# A nanobody against a strand-and-helix surface of a Lupinus galectin

How do you grip a surface where hydrocarbon, charge and bare backbone lie side by side? That is the problem posed by this site on a galectin from Lupinus. Its strands and neighboring helical residues offer nonpolar side chains, mixed with polar groups that must give up water when a binder arrives.

The target sequence, possibly one domain of the protein: MAADEQVQVAVFAQTNLDTRIAFNTPLDITASAFKRDFERVHFTCLPNIGEIQVNGLMVKQKSCFYYLPDSLPLKYAFPGTRSTWFIHVEVRHLKNPCTSTKRK

The starting nanobody, 123 residues long: QVQLVETGGGLVQAGGSLRLSCAASGSTSSIVAMGWFRQAPGKEREFVATIMWSLGITYYADSVKGRFTISRDNGKNMVYLQMHSLKPEDTAIYYCAAILYLRGGRGIGDPYWGQGTQVTVSS

In silico complex, binder last:
Amino acid sequence: MAADEQVQVAVFAQTNLDTRIAFNTPLDITASAFKRDFERVHFTCLPNIGEIQVNGLMVKQKSCFYYLPDSLPLKYAFPGTRSTWFIHVEVRHLKNPCTSTKRK
Amino acid sequence: QVQLVETGGGLVQAGGSLRLSCAASGSTSSIVAMGWFRQAPGKEREFVATIMWSLGITYYADSVKGRFTISRDNGKNMVYLQMHSLKPEDTAIYYCAAILYLRGGRGIGDPYWGQGTQVTVSS
């Protein structure tokens, strides 16, 4: 068994474009690695939005949003829970040609 | 890595139904999502539907919502696209796609693609 199935957690992500994506991610993932994974999942699942780049990850505590640093393992932003994470993702459109909608 | 094989394409009259199947083999335990894309002659490949592998959450292109249903059978490593109320504009080669976690903690890789199956809807 070479595919090391690490402990995974469900992540429910909402973006500033009002897109919503949920998928499992490794429990020990860093913010930076999650950003790269999220870009790929978002484009695969919602390609009509076009390619996006993640500018920041945020968690909501009470009524405030807090940006997470790139080196932070995400689990430290969700103390006391290992089963489901709710995260806000700040994205921007990558500049695609306006006359074409390409998919990989 | 995985290999994807589509079946179920064919000729159907407008208003008809068809069910596509995609069998995944290989390193299927690392699959994150699978989906269907289509390409009509002279057009770019377009998104049809995706399903998240472990959670079963689905996403659809607006042009197929209410008519197409994506589903999965984790035990058989199968994903399906049930198509109803087919229209001539649904005519295309339908491709199965999958994204997976790469080995060594390298995150999620580029999609794997099947060879496609032709769906033709006559008016």
């Amino acid at each position: 068994m070479a595919a090391d199935e690490q402990v995974q957690v469900a992540v429910f992500a909402q973006t500033n474009l009002d897109t919503r994506i949920a998928f499992n991610t490794p429990l020990d993932i860093t913010a930076s690695a999650f950003k790269r994974d999220f870009e790929r999942v978002h484009f695969t699942c919602l390609p009509n939005i076009g390619e996006i780049q993640v500018n920041g990850l945020m968690v909501k505590q009470k009524s405030c949003f807090y940006y997470l640093p790139d080196s932070l393992p995400l689990k430290y932003a969700f103390p006391g829970t290992r089963s489901t994470w709710f995260i806000h993702v700040e994205v921007r459109h990558l500049k695609n040609p306006c006359t074409s909608t390409k998919r990989k | 890595q995985v290999q994807l094989v589509e079946t179920g394409g064919g000729l159907v009259q407008a208003g008809g139904s068809l069910r596509l199947s995609c069998a995944a083999s290989g390193s299927t335990s690392s699959i994150v999502a699978m989906g269907w894309f289509r390409q009509a002659p002279g057009k770019e490949r377009e998104f049809v539907a995706t399903i998240m592998w472990s959670l079963g959450i689905t996403y659809y292109a607006d042009s197929v919502k209410g008519r197409f249903t994506i589903s999965r059978d984790n035990g058989k490593n199968m994903v399906y696209l049930q198509m109803h109320s087919l229209k001539p504009e649904d005519t295309a080669i339908y491709y199965c796609a999958a994204i997976l976690y790469l080995r060594g903690g390298r995150g999620i890789g580029d999609p794997y693609w099947g060879q496609g199956t032709q769906v033709t809807v006559s008016s």

Numbering runs sequentially along each chain, with no antibody scheme. All structures and effects here come from calculations on the interface, and none from experiment.

In the starting model, the nanobody's CDR2 loop lies across target F12, A22, F23 and C45. CDR3 reaches from target N24 and P26 to the helix bearing D37, R40, V41 and T44. Every mutation is in the nanobody, and each variant is built on the best design so far and compared with it.

## CDR2 and CDR3, from strands to helix

We begin with S to Q at position 54, and computed binding is essentially unchanged. The serine hydrogen-bonds to target N24, whereas the longer glutamine rests against it. One contact seems to stand in for the other, and we keep the serine.

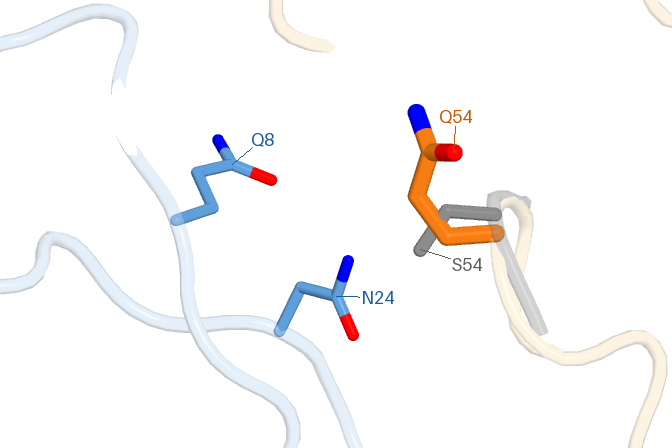
S to Q at position 54 near target Q8 and N24, with the old side chain gray, the new one orange and target residues blue. Here and below, any dashes link polar atoms that lie close in one sampled model; the description keeps to bonds found in a majority of the models.

With I to L at position 108, predicted affinity is lower. This CDR3 isoleucine lies against target D37 and R40 and hydrogen-bonds to both through its backbone. Leucine branches one carbon farther out, which may disturb that arrangement, though the variant has no reliable pose to inspect. Isoleucine stays.

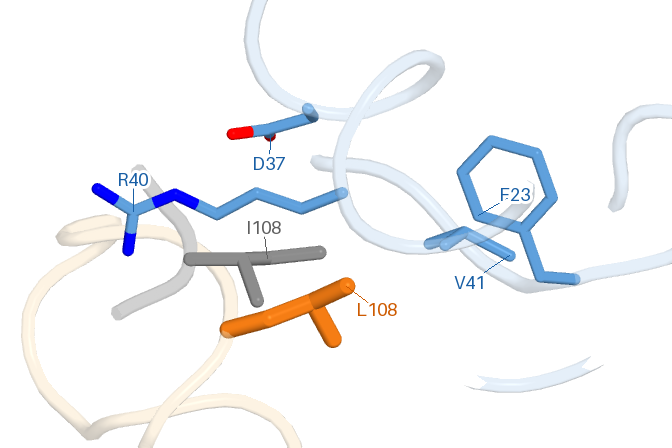
I to L at position 108, with target F23, D37, R40 and V41.

Now take I to F at position 57. Computed binding goes up. Isoleucine touches target F12, while phenylalanine reaches both F12 and A22, so the broad ring probably covers this nonpolar patch more fully. Nearby, binder T50 gains contact with target T44, and binder M52 with target V41. F57 is carried forward.

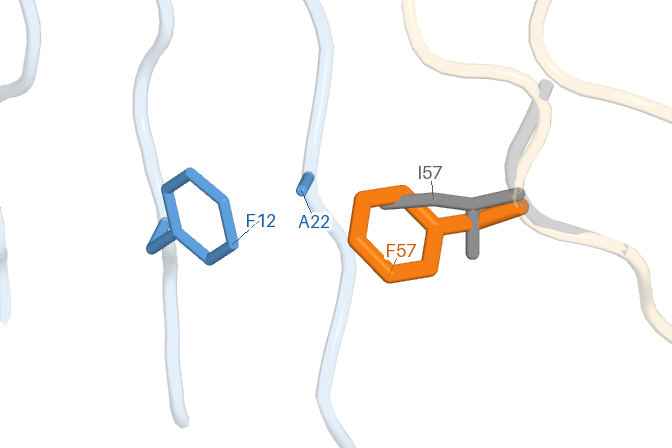
I to F at position 57, with target F12 and A22.

Combining F to I at position 57, I to D at position 99 and I to L at position 108 is strongly disfavored by the calculation. No dependable complex emerges. The variant removes the new ring, repeats the leucine and puts a charge where binder I99 meets target V41 and T44. Any of these could contribute, and none is kept.

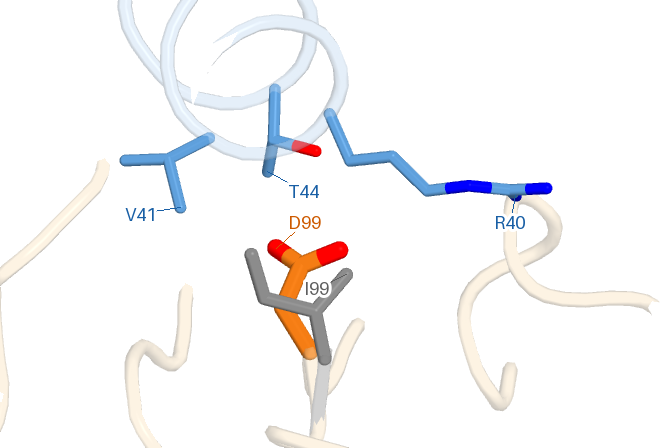
I to D at position 99, laid onto the earlier design's pose, with target R40, V41 and T44.

## CDR1 and the neighboring loops

For S to G at position 29, predicted affinity stays about level. This CDR1 serine only grazes target A3, and glycine makes no lasting contact, so there is apparently little to lose. Binder T50 also slips off target T44. We leave the serine in place.

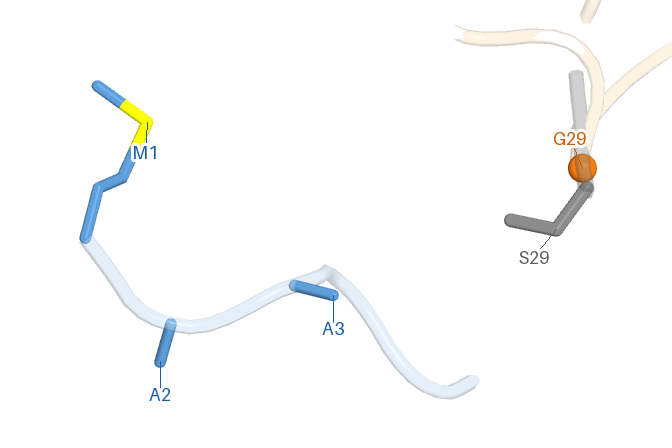
S to G at position 29, with target M1, A2 and A3.

I to L at position 108, now alone on the F57 design, sends computed binding sharply down. Again the model cannot settle on a pose. The fit against target D37 and R40 seems to depend on shape, since these side chains have identical formulas. We keep isoleucine.

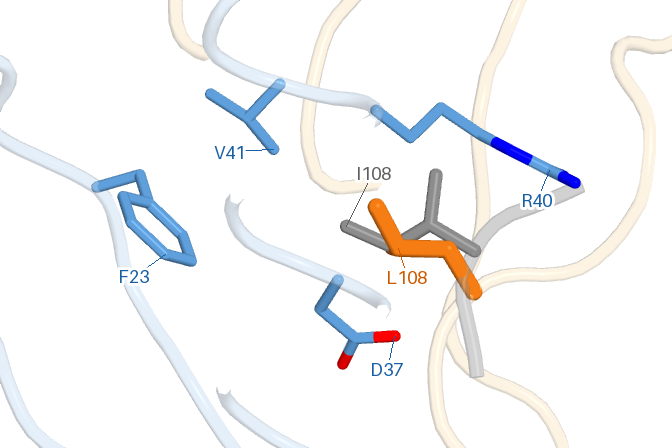
I to L at position 108 in the F57 design, with target F23, D37, R40 and V41.

Changing Y to S at position 101 is predicted to diminish binding greatly. The tyrosine lies on target P26 and hydrogen-bonds to the backbone of N24. Serine has a hydroxyl too, but probably lacks the reach and surface for either job. Its pose is uncertain, and tyrosine remains.

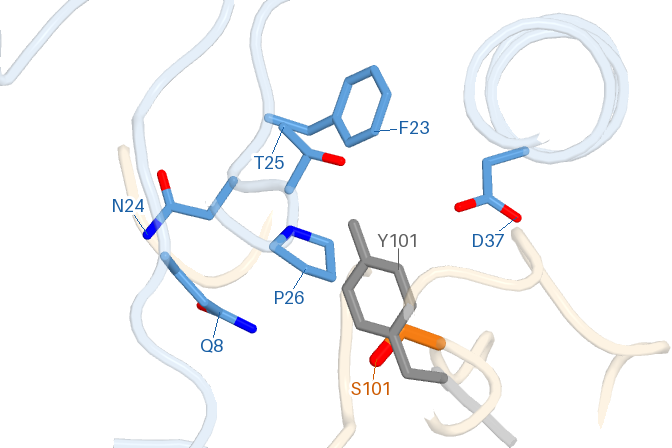
Y to S at position 101, laid onto the earlier design's pose, with target residues including N24 and P26.

The next variant joins S to D at position 29, Y to G at position 59 and D to E at position 110, and predicted affinity is much lower. Binder S29 and D110 only brush target A3 and R40, respectively, while Y59 rests on target C45. Removing that ring is a plausible cause, but without a trustworthy pose or separate tests we cannot say. All three are dropped.

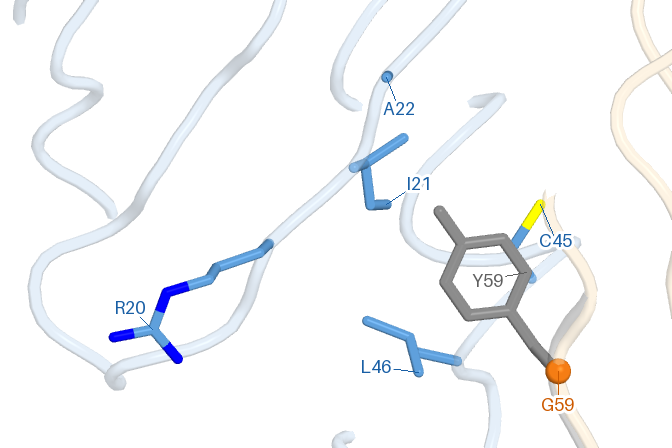
Y to G at position 59, laid onto the earlier design's pose, with target R20, I21, A22, C45 and L46.

## The strand face around target A22 and N24

What about L to F at position 55? Computed binding falls steeply. Leucine nestles against target A10, A22 and F23, and phenylalanine yields no convincing complex. A rigid ring may fit poorly here, even though one suits position 57 nearby. Leucine is retained.

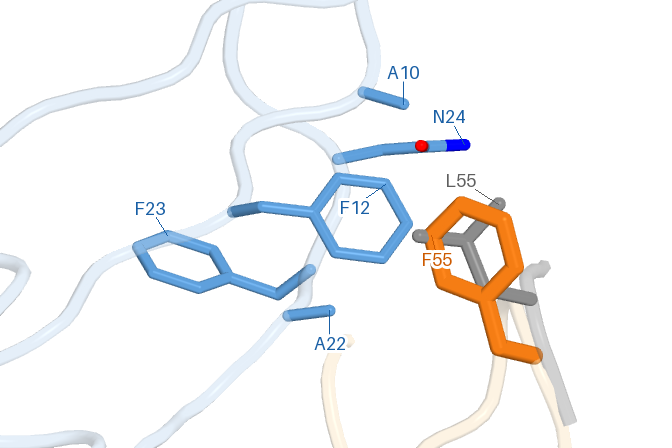
L to F at position 55, with target A10, F12, A22, F23 and N24.

The calculation strongly disfavors Y to H at position 101. Histidine is aromatic and can hydrogen-bond, yet the variant has no well-defined pose. Taken with serine, this suggests that spanning target P26 and the N24 backbone takes tyrosine's full length, so we keep it.

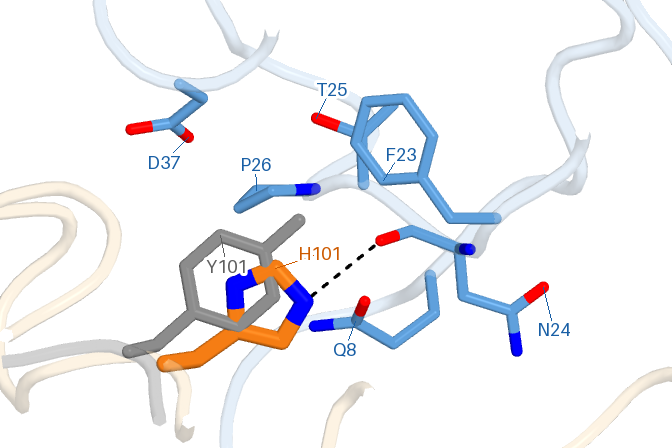
Y to H at position 101, with target residues including N24 and P26.

Together, S to F at position 54, L to Y at position 55 and Y to T at position 59 give far lower predicted affinity. New rings arrive beside target N24 and A22, while the ring on C45 disappears. Crowding and lost packing are both possible, but the placement is too uncertain to tell. The variant is set aside.

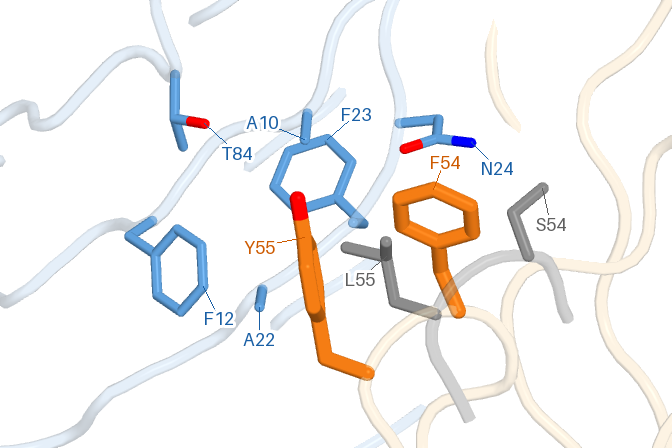
L to Y at position 55 and S to F at position 54, with target residues including A10, A22, F23 and N24.

Combining S to G at position 29, S to Q at position 54 and D to E at position 110 is predicted to boost binding. Binder G29 makes no stable contact. Q54 rests on target N24, which serine now only skims, and hydrogen-bonds to target Q8. E110, a carbon longer than aspartate, lies along target R40 and forms a salt bridge with it.

That bridge is a tempting explanation, since the other two mutations are each about neutral alone. But E110 is never tested by itself, so the credit belongs to the combination. All three are carried forward.

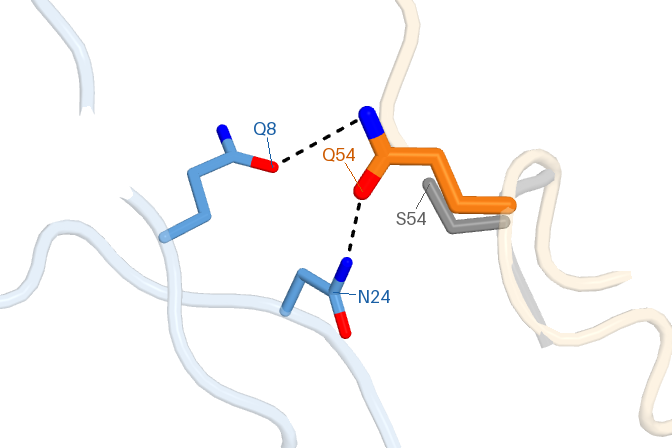
S to Q at position 54 in the combined variant, with target Q8 and N24.

## The nonpolar center and its polar rim

With L to M at position 55, I to F at position 99 and E to L at position 110, computed binding drops a long way. The variant reshapes the side chains facing target A22 and V41 and removes the charge paired with R40. No credible pose separates these effects, and we keep none of the mutations.

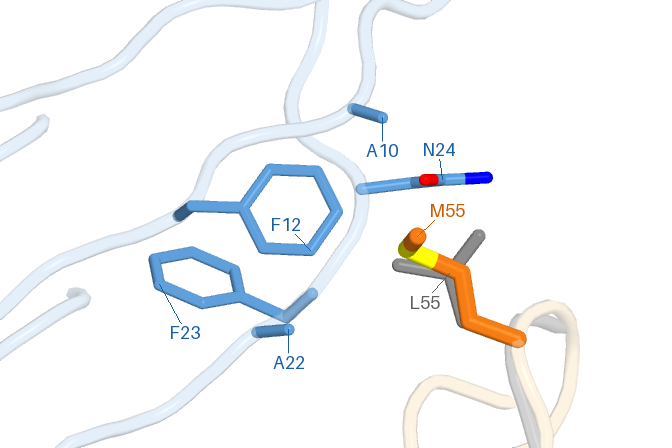
L to M at position 55, with target A10, F12, A22, F23 and N24.

Q to S at position 54, L to F at position 55 and Y to P at position 101 are heavily disfavored as a set. The complex is poorly determined. Binder F55 is already costly alone, serine gives up the reach to target Q8, and proline cannot reproduce tyrosine's bond to the N24 backbone. The best design so far stands.

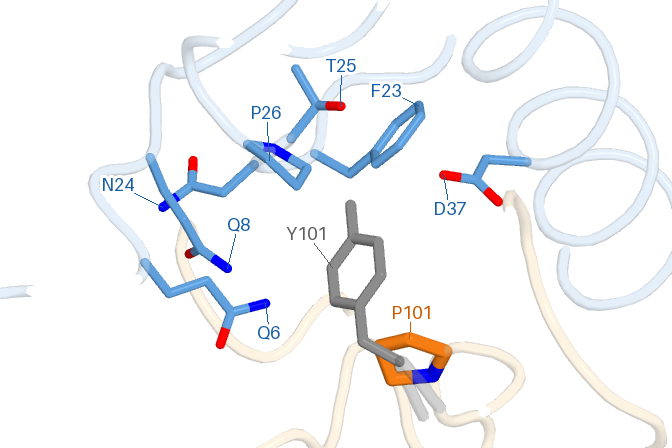
Y to P at position 101, laid onto the earlier design's pose, with target residues including N24 and P26.

Predicted affinity is much lower for L to G at position 55, Y to E at position 59 and I to F at position 108. Glycine leaves nothing to cover target A10 and A22, glutamate brings charge toward C45, and phenylalanine adds bulk beside D37 and R40. These are only possible causes, as no firm pose results. The set is discarded.

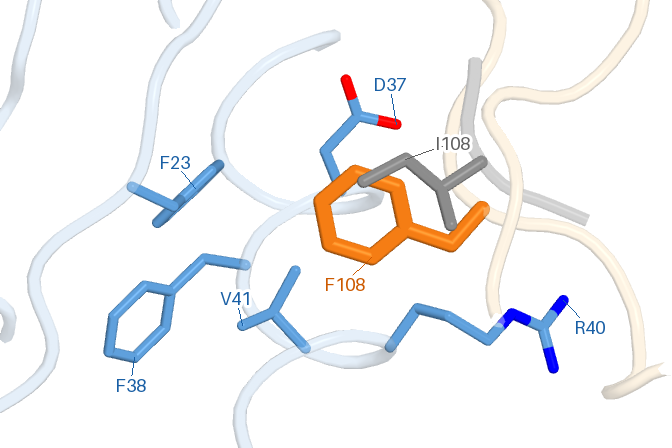
I to F at position 108, laid onto the earlier design's pose, with target F23, D37, F38, R40 and V41.

Now M to I at position 52, where computed binding goes up by a large margin. Methionine touches target F23, V41 and C45, while isoleucine keeps F23 and C45 and lets go of V41. Meanwhile, binder T50 gains a hydrogen bond to the target backbone at T44, and binder Y59 gains one at R20. The shorter, stiffer side chain may let CDR2 seat better, helping its neighbors while touching less itself. I52 is carried forward.

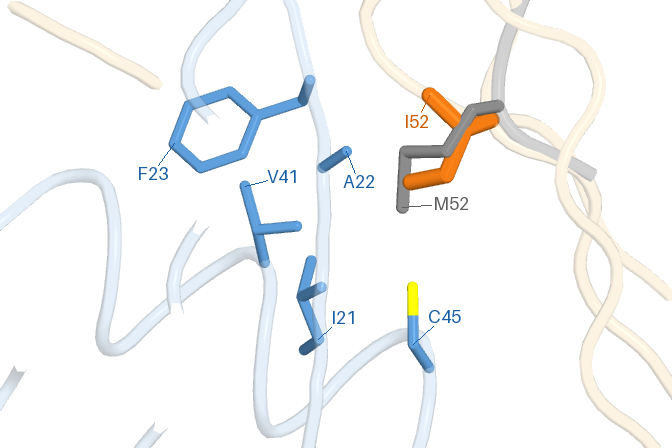
M to I at position 52, with target I21, A22, F23, V41 and C45.

A variant with T to Y at position 50, Y to M at position 59 and E to D at position 110 is predicted to diminish binding severely. It replaces both residues that have just gained bonds to the target backbone, and shortens the partner of target R40. The model offers no secure placement, so individual costs are unknown. None is adopted.

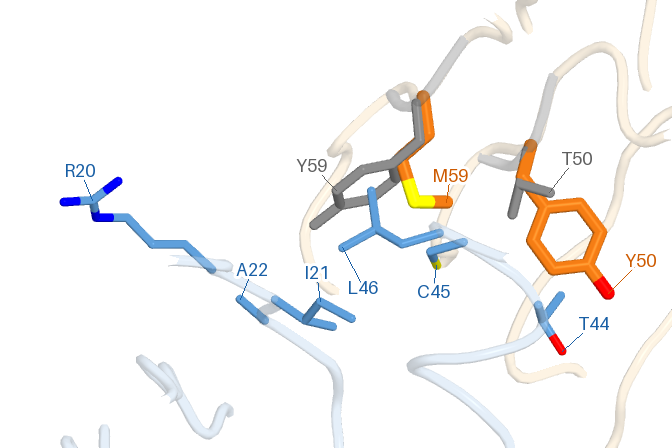
Y to M at position 59 and T to Y at position 50, laid onto the earlier design's pose, with target residues including R20, T44 and C45.

For I to E at position 99, computed binding plunges. Isoleucine lies against target R40, V41 and T44. You might expect glutamate to pair with the arginine, but no reliable complex forms in the model. The position probably needs a compact nonpolar group, which also fits the earlier aspartate and phenylalanine combinations. Isoleucine stays.

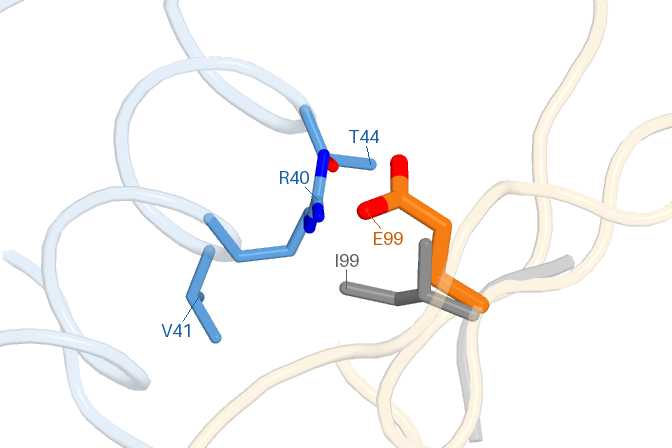
I to E at position 99, laid onto the earlier design's pose, with target R40, V41 and T44.

With I to L at position 52, Q to N at position 54 and L to F at position 102, predicted affinity is far lower. Binder L52 keeps target C45 but loses F23, N54 stays against N24 and bonds to Q8, and position 102 has no persistent contact before or after.

Elsewhere, binder L55 trades target A10 and F23 for F12, Y59 loses target I21, and Y101 gains packing and a hydrogen bond with target T25. Looser packing around F23 may outweigh the new bonds, though no single mutation can be blamed. The variant is not kept.

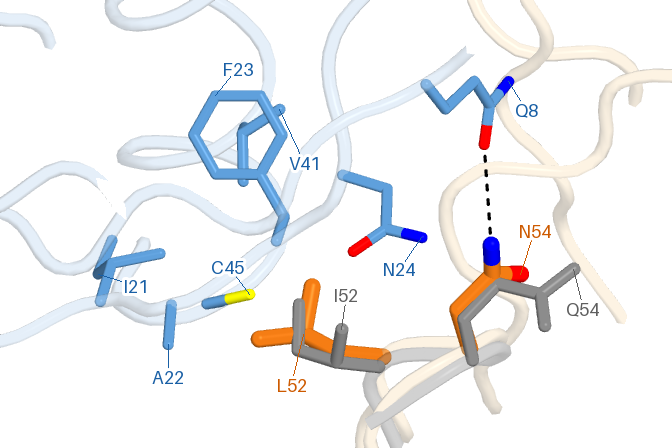
I to L at position 52 and Q to N at position 54, with target residues including Q8, F23, N24 and C45.

## The interface as a whole

The best design overall carries G29, I52, Q54, F57 and E110. Its interface is confidently modelled, and its predicted affinity is far higher than at the start.

Its sequence: QVQLVETGGGLVQAGGSLRLSCAASGSTGSIVAMGWFRQAPGKEREFVATIIWQLGFTYYADSVKGRFTISRDNGKNMVYLQMHSLKPEDTAIYYCAAILYLRGGRGIGEPYWGQGTQVTVSS

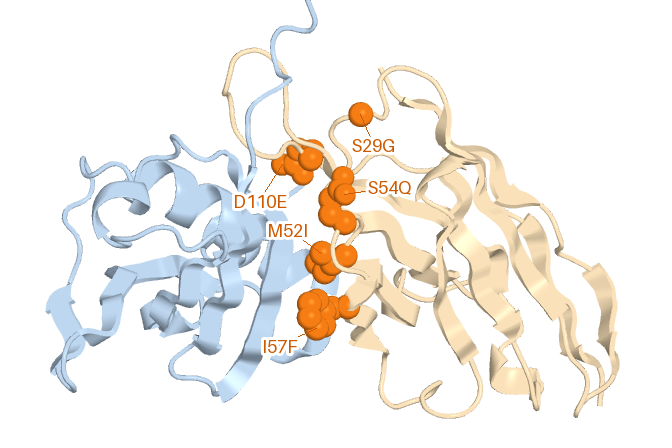
The final complex, with the target pale blue, the binder pale orange and side chains that differ from the start as orange spheres.

So what does this target want? Across its nonpolar center, the predictions favor closely fitted shapes in the binder: isoleucine at 52 against target F23 and C45, leucine at 55 over A10, A22 and F23, and phenylalanine at 57 on F12 and A22. Along the target helix, they favor isoleucine at 99 and 108, and at the other end of the site a full tyrosine at 101, spanning P26 and the N24 backbone.

The favored design also bonds to the target backbone through binder T50 and Y59, rests Q54 on target N24 and pairs E110 with target R40, although the separate worth of these contacts is less certain. The calculations argue against phenylalanine at 55, negative charge at 99, smaller side chains at 101 and even the modest switch to leucine at 108.